Replacements in a nanobody modelled against a cobalamin biosynthesis protein

The target was the bifunctional adenosylcobalamin biosynthesis protein from Gammaproteobacteria.

Target sequence: MIELILGGARSGKSRLAERLAVESGLAVTYIATSQPLDGEMSERIAHHRARRPASWRLIEEPLALASILREHARADRCLLVDCLTLWLTNLLMLDDASRLVEERDALLECLHELPGRVLMVSNETGLGVVPLGELTRRYVDETGLLHQALAERCQRVIFTVAGLPMTLKGVAL

Starting nanobody, numbered sequentially along the chain: QVQLVETGGGLVQPGGSLRLSCTASGFTDDHPLMTWYRQAPGKQRELVAVIQIYSGFTNYTDSVRGRFTISRDNTKNMVYLQMNSLKPEDTAVYYCNVILNDSWGQGTQVTVSS

Predicted structure:
């Protein structure tokens, strides 16, 4: 089952995804789209890791998400991607504008063939926001278009707010 | 709410260097891109540099590429703009910001003149 979990900052989206991964009873691989950095950011990432069960495998992949999903998805596995928004911003920063399109299309094309369970976490960025400037507009447009395309392909879509889930598509929690 | 304070501006001769600093507070996971903009008199605010604060990826407008360097110190919640080989065309008020934030600080004036 391929699932998308959306919400704003501190909405509980990552906590919900982690709970669903535990409740699956499957071996979990956590796919981090951020890279550990020096200082305070490294400490924040370590704090997130300390909350996860120690048995979970960790993969750090900031760019080639579809390749990692194809390589590691199995019928007896749960993959938890955290998060698609950071993944997109990594791609937006590349000088090669074609890489974003390539990786996005590869992700969208691979989802139907993935065995097992895949949980993808992403930030809702376009709700009630009027972007100013080209960079902000690209960010909002690219995240919004990705989320729409994923919602078409995922079997369940959940929106989180204030720690409460709302099922937008698929089987209710 | 994100709060941003720019410092480090000043008067410098052509070919000189300055280092601008930006302190940020109220920062959240929804703000992964930190930016420097500039606004010359009578012109619109333009993007200068951007950094993805989690991955460290950077990008620049063509007119400053190779002369300016954006960097961050996550231990201090600071972002820097190192400006080398300054030209009179770089004269502007410089602003830092984060993606999706529509509030601006006062900025810091950079003046490049002989």
């Amino acid at each position: 089952m391929i699932e998308l979990i959306l919400g704003g900052a501190r909405s509980g989206k990552s906590r919900l995804a982690e709970r669903l991964a535990v409740e699956s009873g499957l071996a979990v691989t956590y796919i981090a789209t951020s890279q550990p950095l020096d200082g305070e950011m490294s400490e924040r990432i370590a704090h997130h890791r300390a909350r996860r069960p120690a048995s979970w495998r960790l993969i750090e992949e900031p760019l080639a998400l579809a390749s990692i999903l194809r390589e590691h998805a199995r019928a007896d596995r749960c993959l938890l991607v955290d998060c698609l928004t950071l993944w997109l911003t990594n791609l937006l920063m590349l000088d090669d504008a074609s890489r974003l399109v390539e990786e996005r299309d590869a992700l969208l094309e691979c989802l139907h063939e993935l065995p097992g369970r895949v949980l993808m976490v992403s930030n809702e960025t376009g709700l009630g926001v009027v972007p100013l400037g080209e960079l902000t507009r690209r960010y909002v447009d690219e995240t919004g278009l990705l989320h729409q395309a994923l919602a078409e392909r995922c079997q369940r879509v959940i929106f989180t707010v204030a720690g409460l889930p709302m099922t937008l598509k698929g089987v209710a929690l | 709410q994100v709060q941003l304070v720019e410092t480090g501006g000043g008067l410098v001769q052509p070919g000189g260097s300055l280092r601008l600093s930006c302190t940020a507070s109220g920062f959240t996971d929804d703000h992964p891109l930190m930016t420097w903009y500039r606004q010359a008199p009578g012109k619109q605010r333009e993007l200068v540099a951007v950094i993805q604060i989690y991955s460290g990826f950077t990008n620049y407008t063509d007119s400053v590429r190779g002369r300016f360097t954006i960097s961050r110190d996550n231990t201090k919640n600071m972002v820097y703009l190192q400006m080398n080989s300054l030209k009179p065309e770089d004269t502007a008020v410089y602003y830092c910001n984060v993606i999706l934030n529509d509030s601006w600080g006062q900025g810091t004036q950079v003046t490049v003149s002989s």

All structures, and every verdict on binding, came from computation rather than measurement.

The first mutant put threonine in place of the nanobody's Val50 and alanine in place of Thr58, both in CDR2. As a variant of the starting design, it was predicted to be a stronger binder, and it became the parent. Thr50 lay against the target's Met93 and Leu135 just as valine had, and position 58 still only grazed Met93. Elsewhere, the binder's Asp30 and Asn59 lost hydrogen bonds to target Asn123 and Asp95, respectively. The contacts did not explain the gain, and neither replacement could be credited alone.

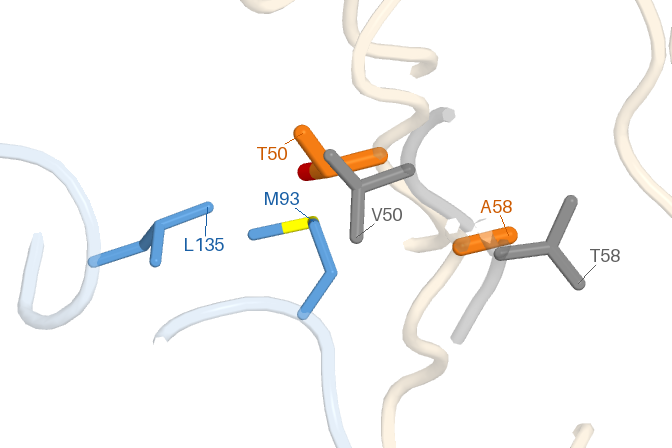
Threonine in place of Val50 and alanine in place of Thr58, with old side chains gray, new ones orange, and target Met93 and Leu135 blue. The close-ups each come from a single predicted structure, whose polar contacts are dashed; the text counts only contacts that most of the models share.

Tyrosine in place of Asp29 and histidine in place of Leu33, both in CDR1, brought a large predicted loss in complex formation. In the parent, Asp29 formed a salt bridge with the target's Arg44, and Leu33 rested on its Thr89 and Met93. The mutant could not be placed reliably on the target. Removing the charge, setting a polar ring against methionine, or both may have been responsible.

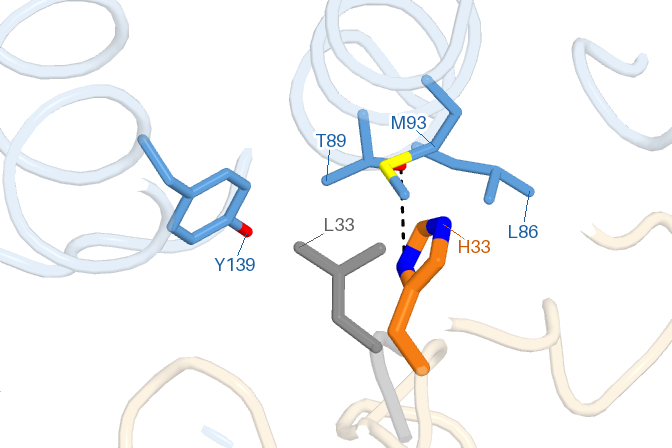
Histidine in place of Leu33, with target Leu86, Thr89, Met93 and Tyr139.

Carrying tryptophan in place of Phe57 in CDR2, the modelled complex appeared less stable than the parent's. Phenylalanine had nestled among the target's Pro62, Leu63, Asn90, Met93 and Leu94, whereas tryptophan only brushed Met93. The larger ring probably did not fit this mostly nonpolar patch. The binder's Pro32, Leu33 and Leu47 also lost packing, and new contacts, including a salt bridge from its Asp30 to target Lys13, did not compensate.

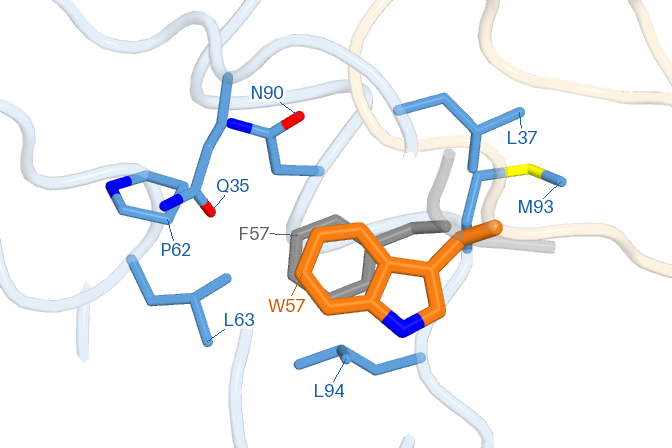
Tryptophan in place of Phe57, with target Pro62, Leu63, Asn90, Met93 and Leu94.

With leucine in place of both Thr28 in CDR1 and Thr50 in CDR2, the nanobody seemed, by prediction, to bind far less strongly than the parent. Thr28 had scarcely reached the target's Arg10, while Thr50 sat against its Met93 and Leu135. No dependable arrangement emerged for the mutant. Since valine and threonine had both fitted at position 50, the longer leucine may have crowded it, though the two replacements were not separated.

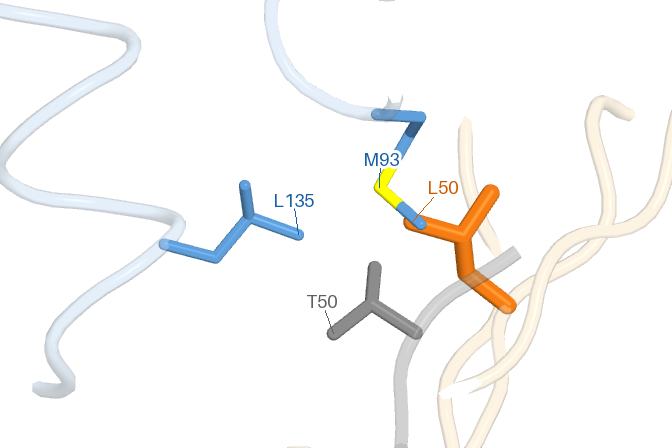
Leucine in place of Thr50, with target Met93 and Leu135.

As a variant of the parent, the mutant with aspartate in place of Asn59 in CDR2 was predicted to be a weaker binder. Asparagine had hydrogen-bonded to the backbone of target Met93 and Leu94, but aspartate kept only a glancing contact with Met93. An amide can donate hydrogen bonds to backbone carbonyls and a carboxylate cannot, which likely mattered here. The bond from binder Ser55 to target Asn90 also disappeared.

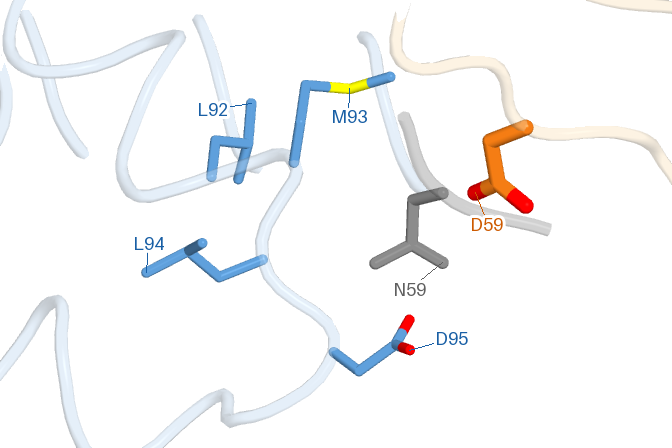
Aspartate in place of Asn59, with target Leu92, Met93, Leu94 and Asp95.

For tyrosine in place of Ser55 in CDR2 and threonine in place of Leu100 in CDR3, the computed consequence was a large loss of binding. Ser55 had hydrogen-bonded to the target's Asn90, and Leu100 had covered its Val129, Thr136 and Tyr139. The mutant's position on the target was uncertain. Tyrosine may have been too bulky for the serine's site, or threonine too short and polar to stand in for leucine.

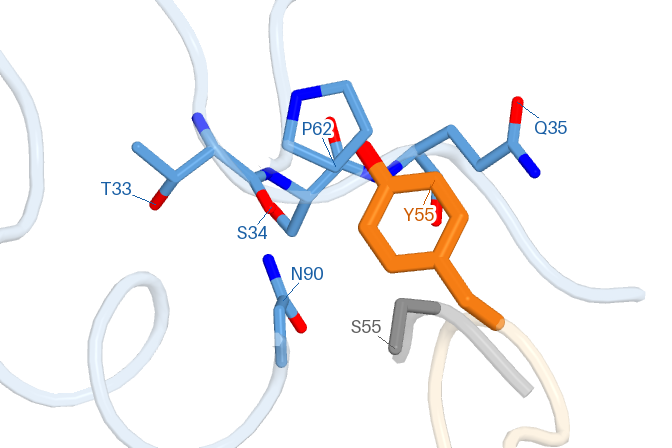
Tyrosine in place of Ser55, with target Thr33, Ser34, Gln35, Pro62 and Asn90.

Carrying asparagine in place of Asp30 in CDR1, the modelled complex appeared more stable than the parent's. Asn30 kept the contact with target Ala9 and restored the hydrogen bond to target Asn123, while binder Pro32 regained packing against target Thr89 and Tyr139. A neutral amide, able both to donate and to accept hydrogen bonds, may have been the better partner for Asn123. Asn30 joined Thr50 and Ala58 in the new parent.

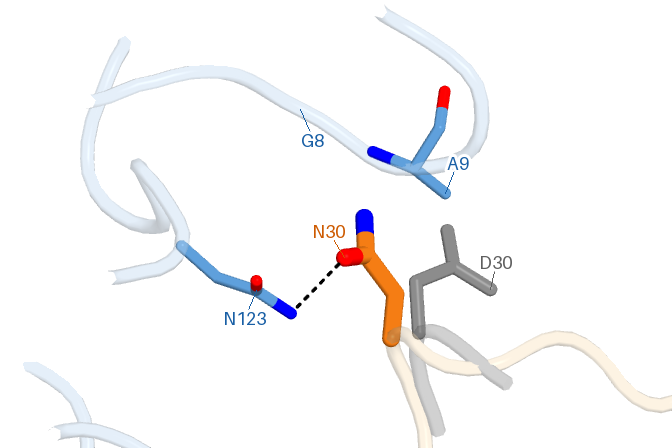
Asparagine in place of Asp30, with target Gly8, Ala9 and Asn123.

The mutant with proline in place of Gly56 in CDR2 seemed, in the prediction, to bind more strongly than the parent. Glycine had hardly touched the target's Leu37, whereas proline leaned on its Gln35. The binder's neighbouring Tyr54 and Ser55 both gained hydrogen bonds to the Gln35 backbone, Tyr54 through its own backbone. Proline restricts the chain, so it plausibly held the loop in a shape suited to this pairing. This mutant became the parent.

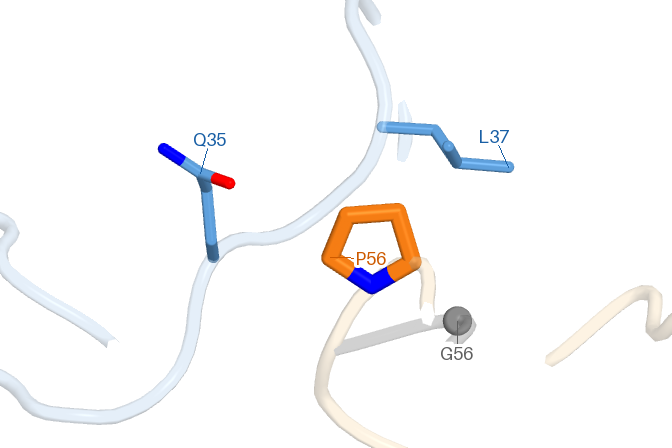
Proline in place of Gly56, with target Gln35 and Leu37.

As a variant of that parent, the nanobody with glutamine in place of Ser55 was predicted to be a far weaker binder. Serine had bonded to both the Gln35 backbone and Asn90 of the target, and the mutant yielded no trustworthy complex. Glutamine can also form hydrogen bonds, so its length was the likelier problem, consistent with the earlier mutant that had tyrosine here.

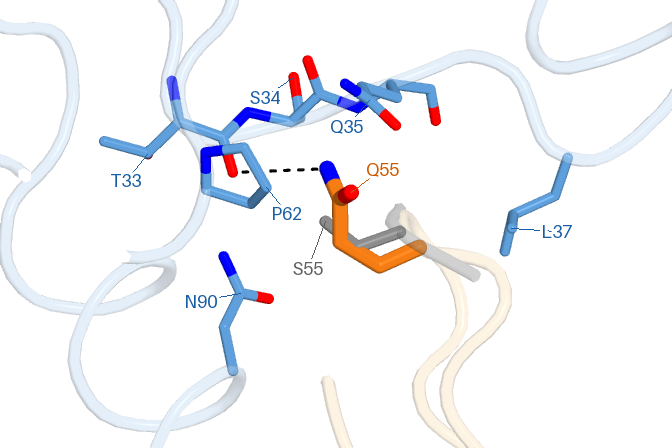
Glutamine in place of Ser55, with target Thr33, Ser34, Gln35, Leu37, Pro62 and Asn90.

Isoleucine in place of Gln52 in CDR2 led to a large computed loss in complex formation. Glutamine had hydrogen-bonded to the target's Thr89 and Asn90. Isoleucine lay against both, and against target Met93, but could bond to neither, probably leaving polar groups covered without partners. Binder Ser55 also lost its bond to the backbone of target Gln35.

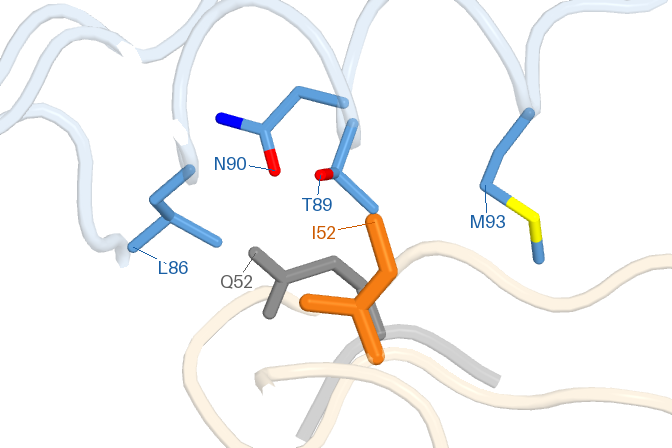
Isoleucine in place of Gln52, with target Leu86, Thr89, Asn90 and Met93.

Carrying proline in place of the binder's Phe57, the predicted complex appeared far less stable than the parent's. No convincing binding geometry was found. Proline presumably could not span the target patch from Pro62 and Leu63 to Met93 and Leu94 as the aromatic ring had, and directly after binder Pro56 it may also have distorted the loop.

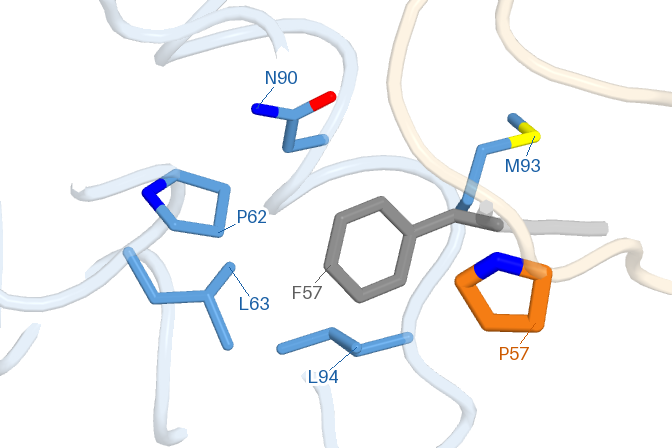
Proline in place of Phe57, laid onto the parent's pose, with target Pro62, Leu63, Asn90, Met93 and Leu94.

With leucine in place of Phe57, the nanobody seemed, as modelled, to bind far less strongly than the parent. Leucine still met the target's Asn90 and Met93 but no longer reached its Pro62, Leu63 or Leu94. Being hydrophobic was apparently not enough without the reach and flat face of the ring.

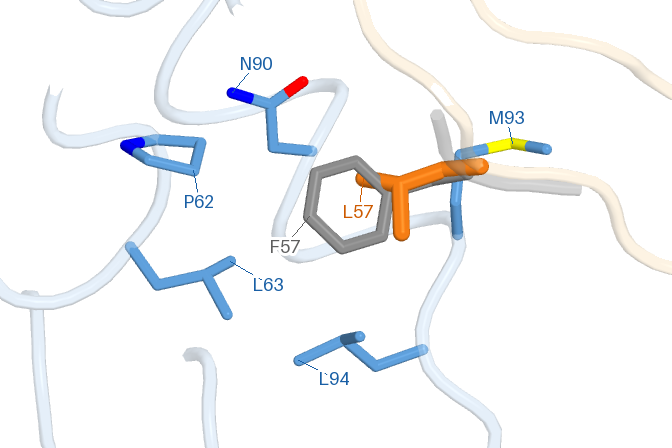
Leucine in place of Phe57, with target Pro62, Leu63, Asn90, Met93 and Leu94.

As a variant of the parent, the mutant with phenylalanine in place of Asn101 in CDR3 was expected to be a weaker binder. Asparagine had only skimmed the target's Pro131, and phenylalanine found no lasting contact, although binder Leu100 picked up target Thr136. The contacts gave no clear reason for the decline.

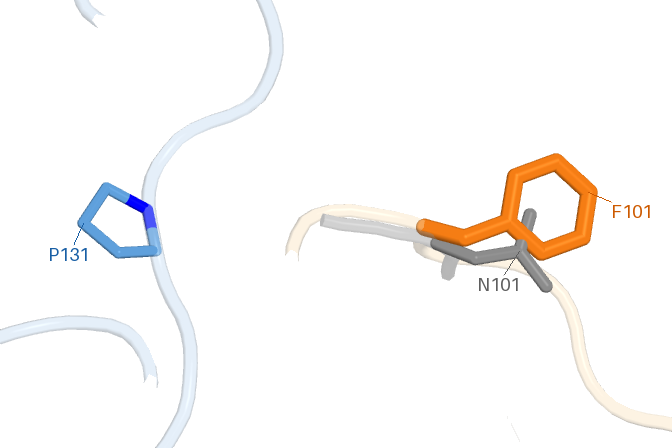
Phenylalanine in place of Asn101, with target Pro131.

For methionine in place of the binder's Phe57, the predicted consequence was a loss of binding. Methionine retained contact with the target's Pro62, Leu63, Asn90 and Met93, missing only Leu94. Its long, flexible chain may have imitated the ring better than leucine or proline did, which would fit the milder setback.

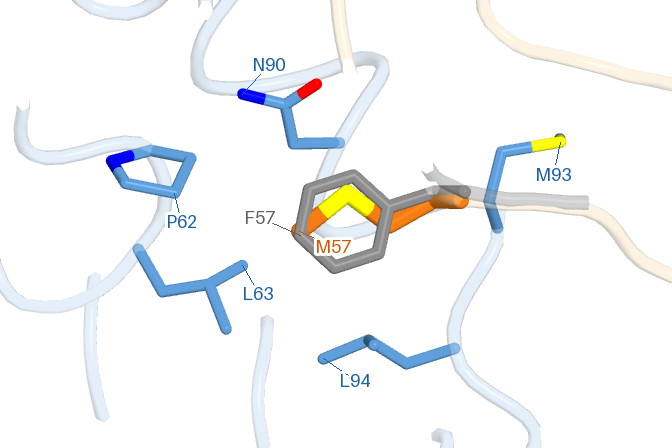
Methionine in place of Phe57, with target Pro62, Leu63, Asn90, Met93 and Leu94.

Carrying leucine in place of Ile99 in CDR3, the computed complex appeared less stable than the parent's. Both isomers touched the target's Leu135, Thr136 and Tyr139, but binder Pro32 lost its contact with Tyr139. Moving the side chain's branch point may have disturbed the way CDR1 and CDR3 shared that tyrosine.

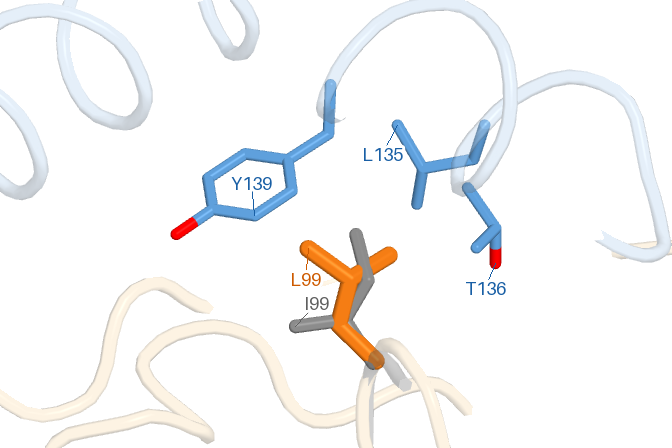
Leucine in place of Ile99, with target Leu135, Thr136 and Tyr139.

The best design was therefore the parent carrying Asn30, Thr50, Pro56 and Ala58. It was predicted to bind far better than the starting nanobody, and its interface was modelled with confidence.

Final sequence: QVQLVETGGGLVQPGGSLRLSCTASGFTDNHPLMTWYRQAPGKQRELVATIQIYSPFANYTDSVRGRFTISRDNTKNMVYLQMNSLKPEDTAVYYCNVILNDSWGQGTQVTVSS

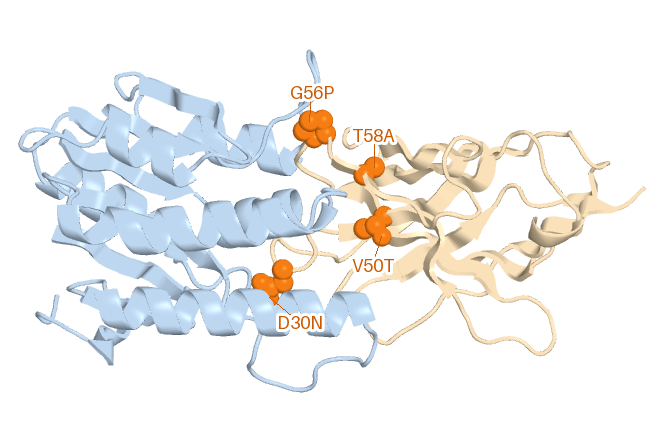
The whole final complex, with the target pale blue, the nanobody pale orange, and side chains that differ from the start as orange spheres.

The predictions favored a closely fitted CDR2 around the target's Asn90 and Met93. On the binder, that meant hydrogen-bonding amides at Gln52 and Asn59, a small hydroxyl at Ser55, and proline at position 56 beside target Gln35. At position 57, phenylalanine outperformed tryptophan, methionine, leucine and proline. Thr50 and Ala58 were favored as a pair, with their separate effects unknown.

Outside CDR2, the predictions favored a neutral amide at binder position 30 facing target Asn123, and isoleucine over leucine at position 99. The binder's nonpolar Pro32, Leu33, Ile99 and Leu100 together covered the surface around target Thr89, Leu135 and Tyr139. The changes to avoid were a longer side chain at binder position 55, a nonpolar one at 52, a negative charge at 59, and an aromatic ring at 101, where it found nothing to rest against.